The target is an Actinomycetes DUF6924 domain-containing protein: MALPEPEDLTSLVLRTDFSSDAAWEGVRAAIDGSDEYRHATYVSDRSFSGVSVQALVDADAAADDDDKLCYLFVADTITMTDEEHPLLAVDLYDEPGRTFRVPPHWYADISANLTIANMDFAEFADAVDASGTFRGFDGG

The starting binder is a nanobody (VHH): QLQLVESGGGLVQAGGSLRLSCTASGSFYLQGWFRQGPGKEREFVAVISGSGGSTYYVDSVKGRFTISRDNAKNTLYLQMNSLKSEDTAVYYCAARESKRGRFSYWGKGTRVTVSS

Folding the sequences together gives this model.
Amino acid sequence: MALPEPEDLTSLVLRTDFSSDAAWEGVRAAIDGSDEYRHATYVSDRSFSGVSVQALVDADAAADDDDKLCYLFVADTITMTDEEHPLLAVDLYDEPGRTFRVPPHWYADISANLTIANMDFAEFADAVDASGTFRGFDGG
Amino acid sequence: QLQLVESGGGLVQAGGSLRLSCTASGSFYLQGWFRQGPGKEREFVAVISGSGGSTYYVDSVKGRFTISRDNAKNTLYLQMNSLKSEDTAVYYCAARESKRGRFSYWGKGTRVTVSS
Repeated sequence: MALPEPEDLTSLVLRTDFSSDAAWEGVRAAIDGSDEYRHATYVSDRSFSGVSVQALVDADAAADDDDKLCYLFVADTITMTDEEHPLLAVDLYDEPGRTFRVPPHWYADISANLTIANMDFAEFADAVDASGTFRGFDGG
Repeated sequence: QLQLVESGGGLVQAGGSLRLSCTASGSFYLQGWFRQGPGKEREFVAVISGSGGSTYYVDSVKGRFTISRDNAKNTLYLQMNSLKSEDTAVYYCAARESKRGRFSYWGKGTRVTVSS
């Protein structure tokens, strides 16, 4: 399984739940509504249906160096069904398989900082609330 | 081996304009500008992709600063308009050689001072 390549200066937002196209459209709208710069490459390919975090880590580890990603965002069942639409951020570089949840209104800031390597994945992942969700560096 | 050389810094009145330049010896995945104001940590300002097709700016400079690149001259620019006193900083040109890793090539910086 090969991971899709995001467009320049964007992050991959990979759909893994295909139970509702309307839910997916809602997720995209929530992200786009707070992301003026279009920091997202959305991939809605049924071949990724139900793909686990570990499978994503393994696919990236097996990729050629030029094709490896440092991280991605997953729109999974929780993303589709929870009213906040929290994305799952997945580390593929420093601590492969480490995750945290990202409400769409934080997506643009997190995506930009990770894309340009201005901040490390762990800086966001360490700052999550008790639920594992990033709500700002004040702990929200 | 990879060298980044900034120029164009100086003293300017608030509301004024200045253009920074950065010449580079090589190709990069991303190029950008960072700045460090008095008593502050270095902060991101703007980046441009190696293809030149995509740009991103910190919110505080959006609409006022424009990053661009002249591929024939291998030169990165930062056009700074409507300058404010809070833009006073040492501006650093930076480059990221590959998709993985960090900005690892840095110029020595060029000072911009915005007076009232």

The site combines the target's hydrophobic Leu9, Tyr37 and Ile116 with acidic residues such as Glu5, Asp8 and Asp120. Numbering is sequential along each chain, without an antibody scheme. All structures and outcomes are computed rather than measured, so read each effect on binding as a prediction. Each step mutates the parent, the best design so far.

## Step 1: V47M

Binder Val47 rests against target Leu9 and Ile116. What does V47M do?

Result: Predicted affinity falls, and the mutation is dropped. No reliable binding pose emerges; methionine may be too long for this space.

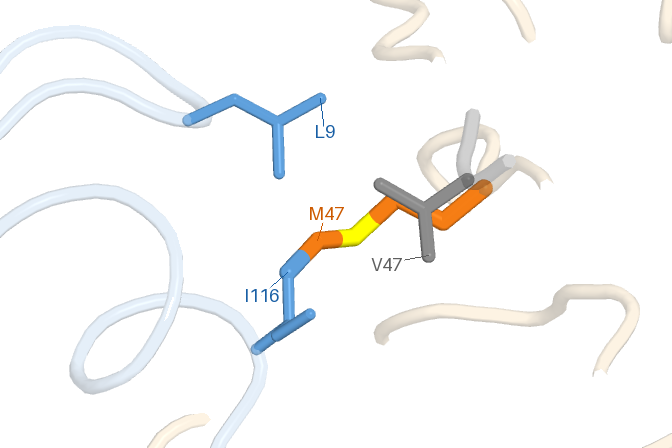
V47M beside target Leu9 and Ile116, with the old side chain gray, the new one orange and target residues blue. Only one of the repeated predictions is pictured each time, with dashes for its possible hydrogen bonds; the text goes by what most predictions agree on, which may be fewer bonds.

## Step 2: R102I

Binder Arg102 forms a salt bridge with target Asp120. How does R102I fare?

Result: It underperforms the parent in silico and is discarded. The binder cannot be placed with confidence, perhaps because a branched hydrophobic side chain suits this acidic spot poorly.

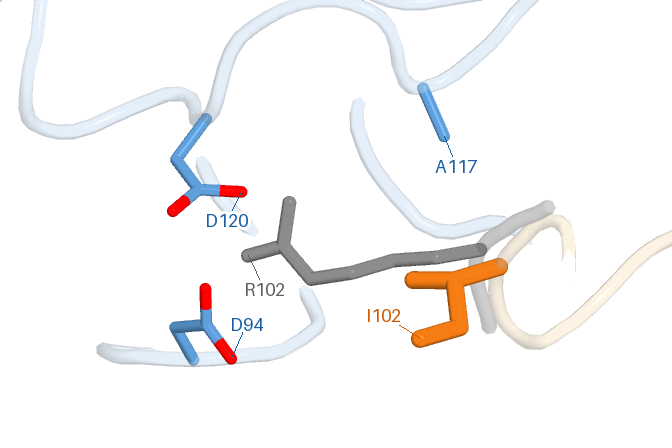
R102I near target Asp94, Ala117 and Asp120.

## Step 3: R102N

What if R102N replaces the same partner of target Asp120?

Result: Predicted affinity is essentially unchanged, and the parent stays. Binder Asn102 grazes target Ala117, while binder Ser54 leaves target Asp8. The salt bridge seems dispensable when the replacement is polar.

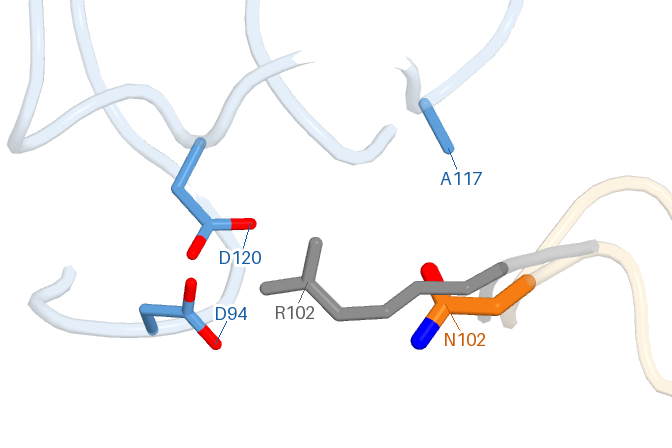
R102N near target Asp94, Ala117 and Asp120.

## Step 4: L30Q and K99R

Binder Leu30 touches target Leu9, and binder Lys99 pairs with target Glu5. What follows from L30Q with K99R?

Result: Predicted affinity rises, and both mutations carry forward. Gln30 keeps target Leu9, reaches Ile116 and hydrogen-bonds to the Thr115 backbone. Binder Arg99 retains the salt bridge, bonds to the backbone of target Lys68 and lies against Leu69. Binder Arg100 gains a bond to the target's Leu69 backbone, and its charge no longer crowds Lys68. The added hydrogen bonds probably help, though neither mutation can be credited alone.

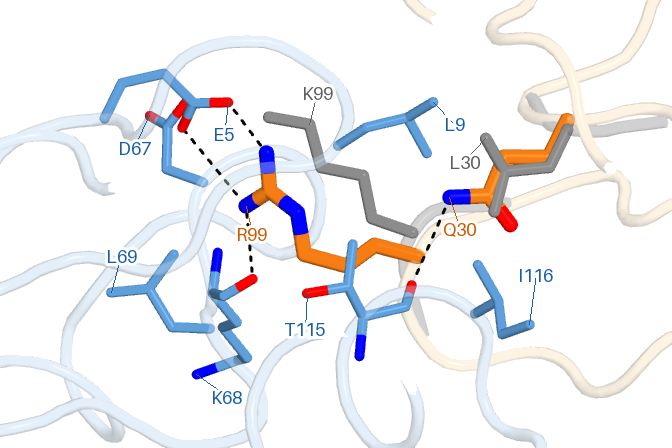
L30Q and K99R with target Glu5, Leu9, Lys68, Leu69, Thr115 and Ile116.

## Step 5: R96L

Binder Arg96 hydrogen-bonds to the backbone of target Thr115. What is the effect of R96L?

Result: The mutant underperforms in silico, so the parent stands. Leu96 only brushes target Ala117, and binder Gln30 and Phe103 lose contact with target Ile116. Leucine's side chain cannot donate the hydrogen bond, which may have steadied these neighbors.

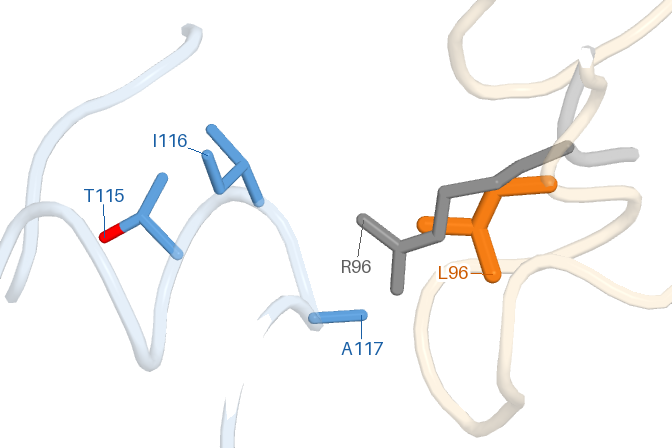
R96L beside target Thr115, Ile116 and Ala117.

## Step 6: S49A

Binder Ser49 sits against target Asp8 and Leu9. What happens when S49A removes its hydroxyl?

Result: This design outperforms the parent in silico and replaces it. Ala49 touches the same residues, so the contacts do not explain the gain. Possibly it avoids burying an unpaired hydroxyl.

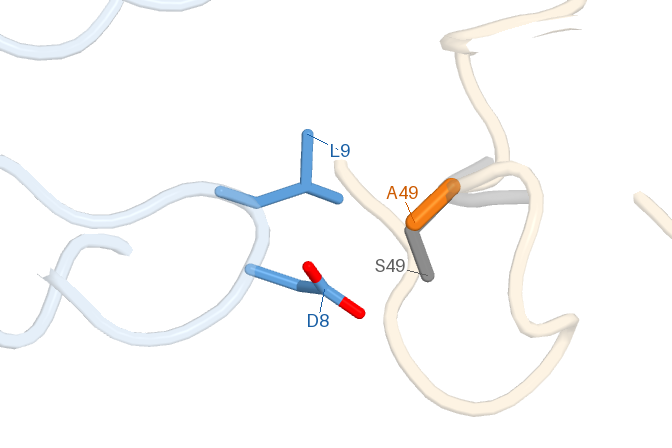
S49A beside target Asp8 and Leu9.

## Step 7: R96Q and E97K

Binder Arg96 now touches target Ile116 as well as bonding to Thr115, while binder Glu97 has no lasting target contact. How do R96Q and E97K fare together?

Result: Predicted affinity falls sharply, and neither is kept. Gln96 skims target Thr115 and Ala117, binder Lys97 finds no stable partner, and binder Gln30 loses target Ile116. The missing arginine is the likelier cause, but this pair cannot establish that.

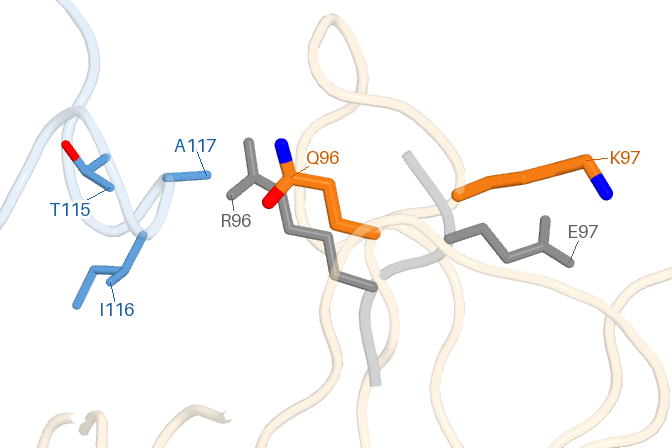
R96Q and E97K with target Thr115, Ile116 and Ala117.

## Step 8: Q30E and S54A

Binder Gln30 contacts target Leu9, Ile116 and the Thr115 backbone; binder Ser54 touches target Asp8 and Leu9. What do Q30E and S54A do?

Result: The pair underperforms badly in silico and is dropped. Ala54 keeps serine's contacts, and binder Arg99 gains a bond to the target's Asp66 backbone, but binder Glu30 merely grazes target Leu9. Glutamate cannot donate a hydrogen bond as glutamine does, a plausible but unisolated cause.

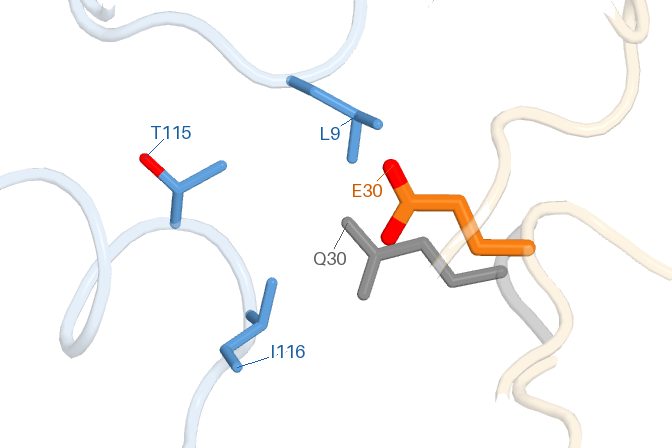
Q30E beside target Leu9, Thr115 and Ile116.

## Step 9: R96Q

With binder Arg96 still engaging target Thr115 and Ile116, what does R96Q do alone?

Result: Predicted affinity falls steeply, leaving the parent in place. Gln96 makes only glancing contact with target Ile116 and Ala117, and binder Gln30 again loses Ile116. A large loss therefore does not require E97K. Glutamine, though polar, probably lacks the reach to bond to the backbone here.

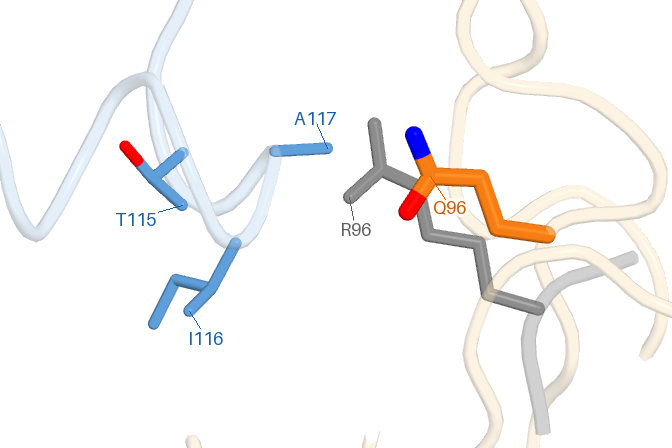
R96Q beside target Thr115, Ile116 and Ala117.

## Step 10: Q30I and Y56R

Binder Tyr56 lies against target Tyr37 and Ala112, and binder Gln30 engages target Leu9, Thr115 and Ile116. What comes of Q30I with Y56R?

Result: In silico, the mutant greatly underperforms and is set aside. Ile30 retains only target Leu9. Binder Arg56 keeps target Tyr37 and bonds to the Leu9 backbone, but loses Ala112. Among other shifts, binder Arg99 loses its bond to target Lys68, whose charge again lies near binder Arg100. Either mutation could be responsible.

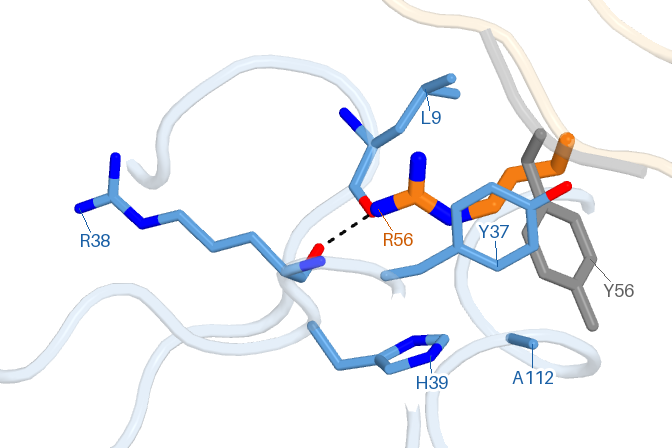
Y56R among target Leu9, Tyr37, His39 and Ala112.

## Step 11: R99W

Binder Arg99 pairs with target Glu5, bonds to the Lys68 backbone and touches Leu69. How does R99W compare?

Result: There is a large fall in predicted affinity, so arginine stays. The complex has no dependable pose. Tryptophan cannot form the salt bridge, and its rigid ring may fit poorly.

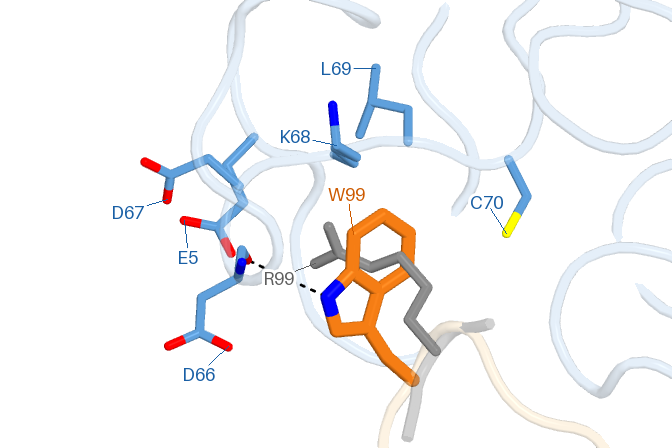
R99W near target Glu5, Lys68 and Leu69.

## Step 12: G52S

Binder Gly52 has no consistent contact with the target. What does G52S change?

Result: Predicted affinity rises, making this the new parent. Ser52 nestles against target Asp8 with both backbone and side-chain hydrogen bonding. That likely outweighs the contacts lost between binder Gln30 and target Leu9, and between binder Ser54 and target Asp8.

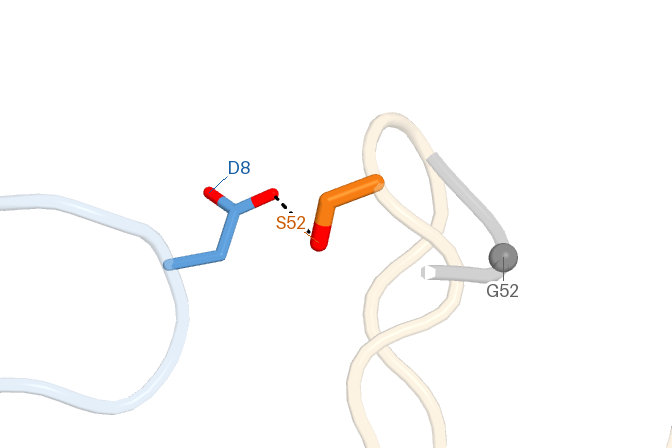
G52S beside target Asp8, with the old binder superimposed on the new pose.

## Step 13: S52D and S54T

Binder Ser52 bonds to target Asp8, and binder Ser54 touches target Leu9. What happens with S52D and S54T?

Result: The pair underperforms by a wide margin in silico and is discarded. Its placement is uncertain. Repulsion between binder Asp52 and target Asp8 is a likely reason, although threonine's extra bulk may contribute.

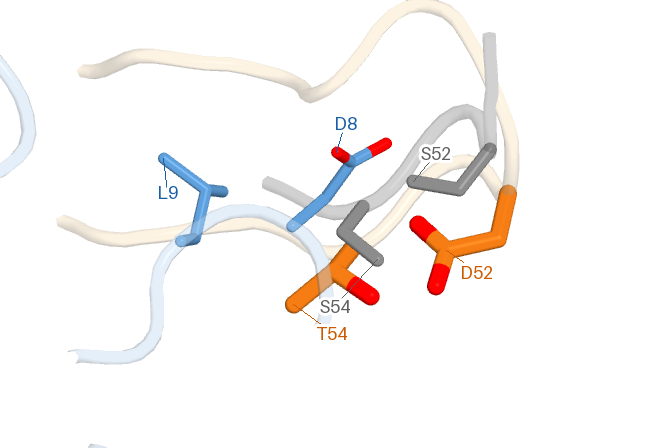
S52D and S54T beside target Asp8 and Leu9.

## Step 14: R99E

Binder Arg99 still engages target Glu5, Lys68 and Leu69. What does R99E do?

Result: Predicted affinity falls far below that of the parent, which is retained. No convincing pose is found. Glutamate would presumably repel target Glu5; together with R99W, this suggests the position needs a positive charge.

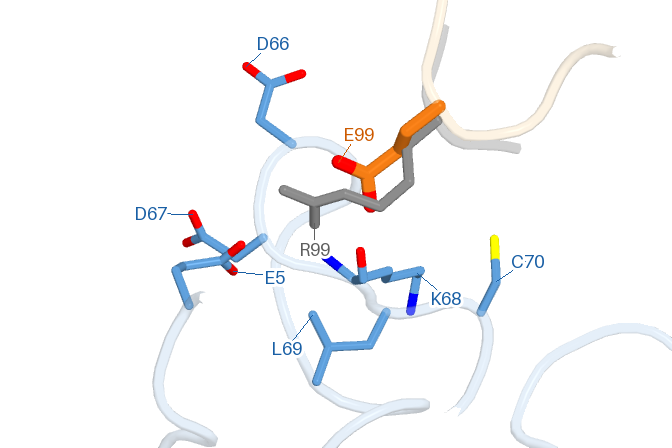
R99E near target Glu5, Asp66, Asp67 and Lys68.

## Step 15: G101D and F103W

Binder Gly101 lightly brushes target Ala117, and binder Phe103 rests on target Ile116. How do G101D and F103W fare?

Result: Together they outperform the parent in silico, and both are kept. Asp101 has no persistent target contact. Trp103 bonds to the backbone of target Ile116 and lies against Ala117, while binder Gln30 loses Ile116. Tryptophan's ring NH, which phenylalanine lacks, may explain the gain, but the mutations are not tested separately.

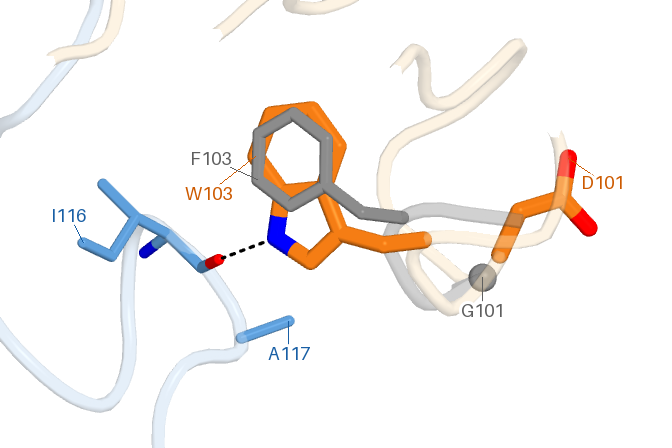
G101D and F103W beside target Ile116 and Ala117.

## Step 16: V47M and R100W

Binder Val47 touches target Leu9 and Ile116. Binder Arg100 pairs with target Asp60, lies against Lys68, Cys70 and Tyr93, and bonds to the Leu69 and Leu92 backbones. What follows from V47M with R100W?

Result: The mutant underperforms heavily in silico, and the parent remains. No trustworthy pose results. V47M was already unfavorable alone, and losing arginine's polar network probably adds to the cost.

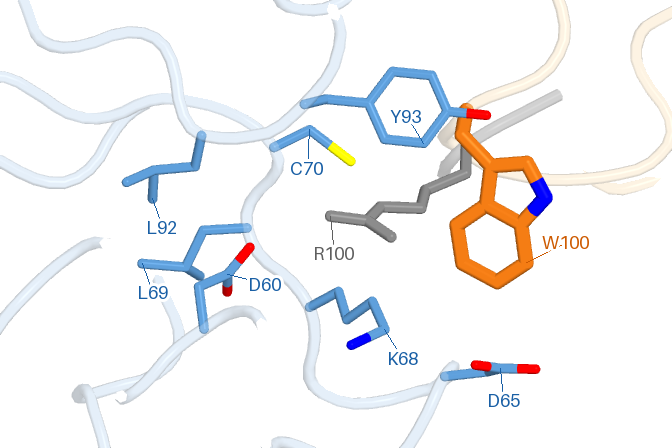
R100W among target Asp60, Lys68, Leu69, Cys70, Leu92 and Tyr93.

## Step 17: V47K

What if V47K replaces the binder valine lying against target Leu9 and Ile116?

Result: Predicted affinity falls sharply, so valine stays. The binding pose is unresolved. Lysine, like methionine, may be too long, and it would also bring a charge into a hydrophobic patch.

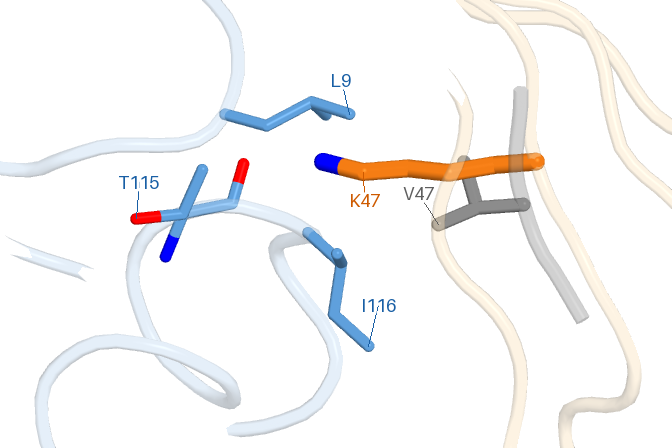
V47K near target Leu9, Thr115 and Ile116.

## The final design

The best design comes from step 15 and far outperforms the start in silico, with a confidently modeled interface. It carries L30Q, S49A, G52S, K99R, G101D and F103W.

Final sequence: QLQLVESGGGLVQAGGSLRLSCTASGSFYQQGWFRQGPGKEREFVAVIAGSSGSTYYVDSVKGRFTISRDNAKNTLYLQMNSLKSEDTAVYYCAARESRRDRWSYWGKGTRVTVSS

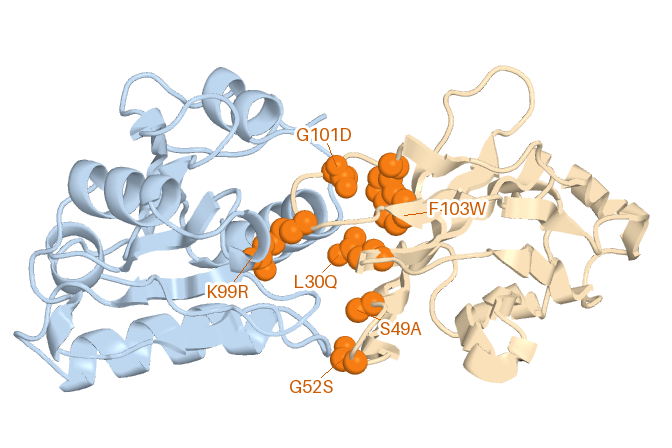
The final complex, with the target pale blue, the binder pale orange and side chains that differ from the start as orange spheres.

## What this target wants

The predictions favor compact nonpolar side chains near target Leu9, supplied by binder Val47 and Ala49. Aromatic binder residues Phe44 and Tyr56 cover target Ile116 and Tyr37, respectively. Hydrogen-bond donors surround this core: binder Gln30, Arg96 and Trp103 meet the backbone of target Thr115 and Ile116, while binder Ser51 and Ser52 hold target Asp8.

They also favor arginine at binder positions 99 and 100, where it pairs with target Glu5 and Asp60 and bonds to nearby backbone. Binder position 102 accepts arginine or neutral, polar asparagine.

In the binder, the predictions argue against long or charged side chains at 47, shorter ones at 96, loss of the positive charge at 99 and isoleucine at 102. Acids at 30 or 52 and tryptophan at 100 also look unfavorable, though that evidence comes only from paired mutations.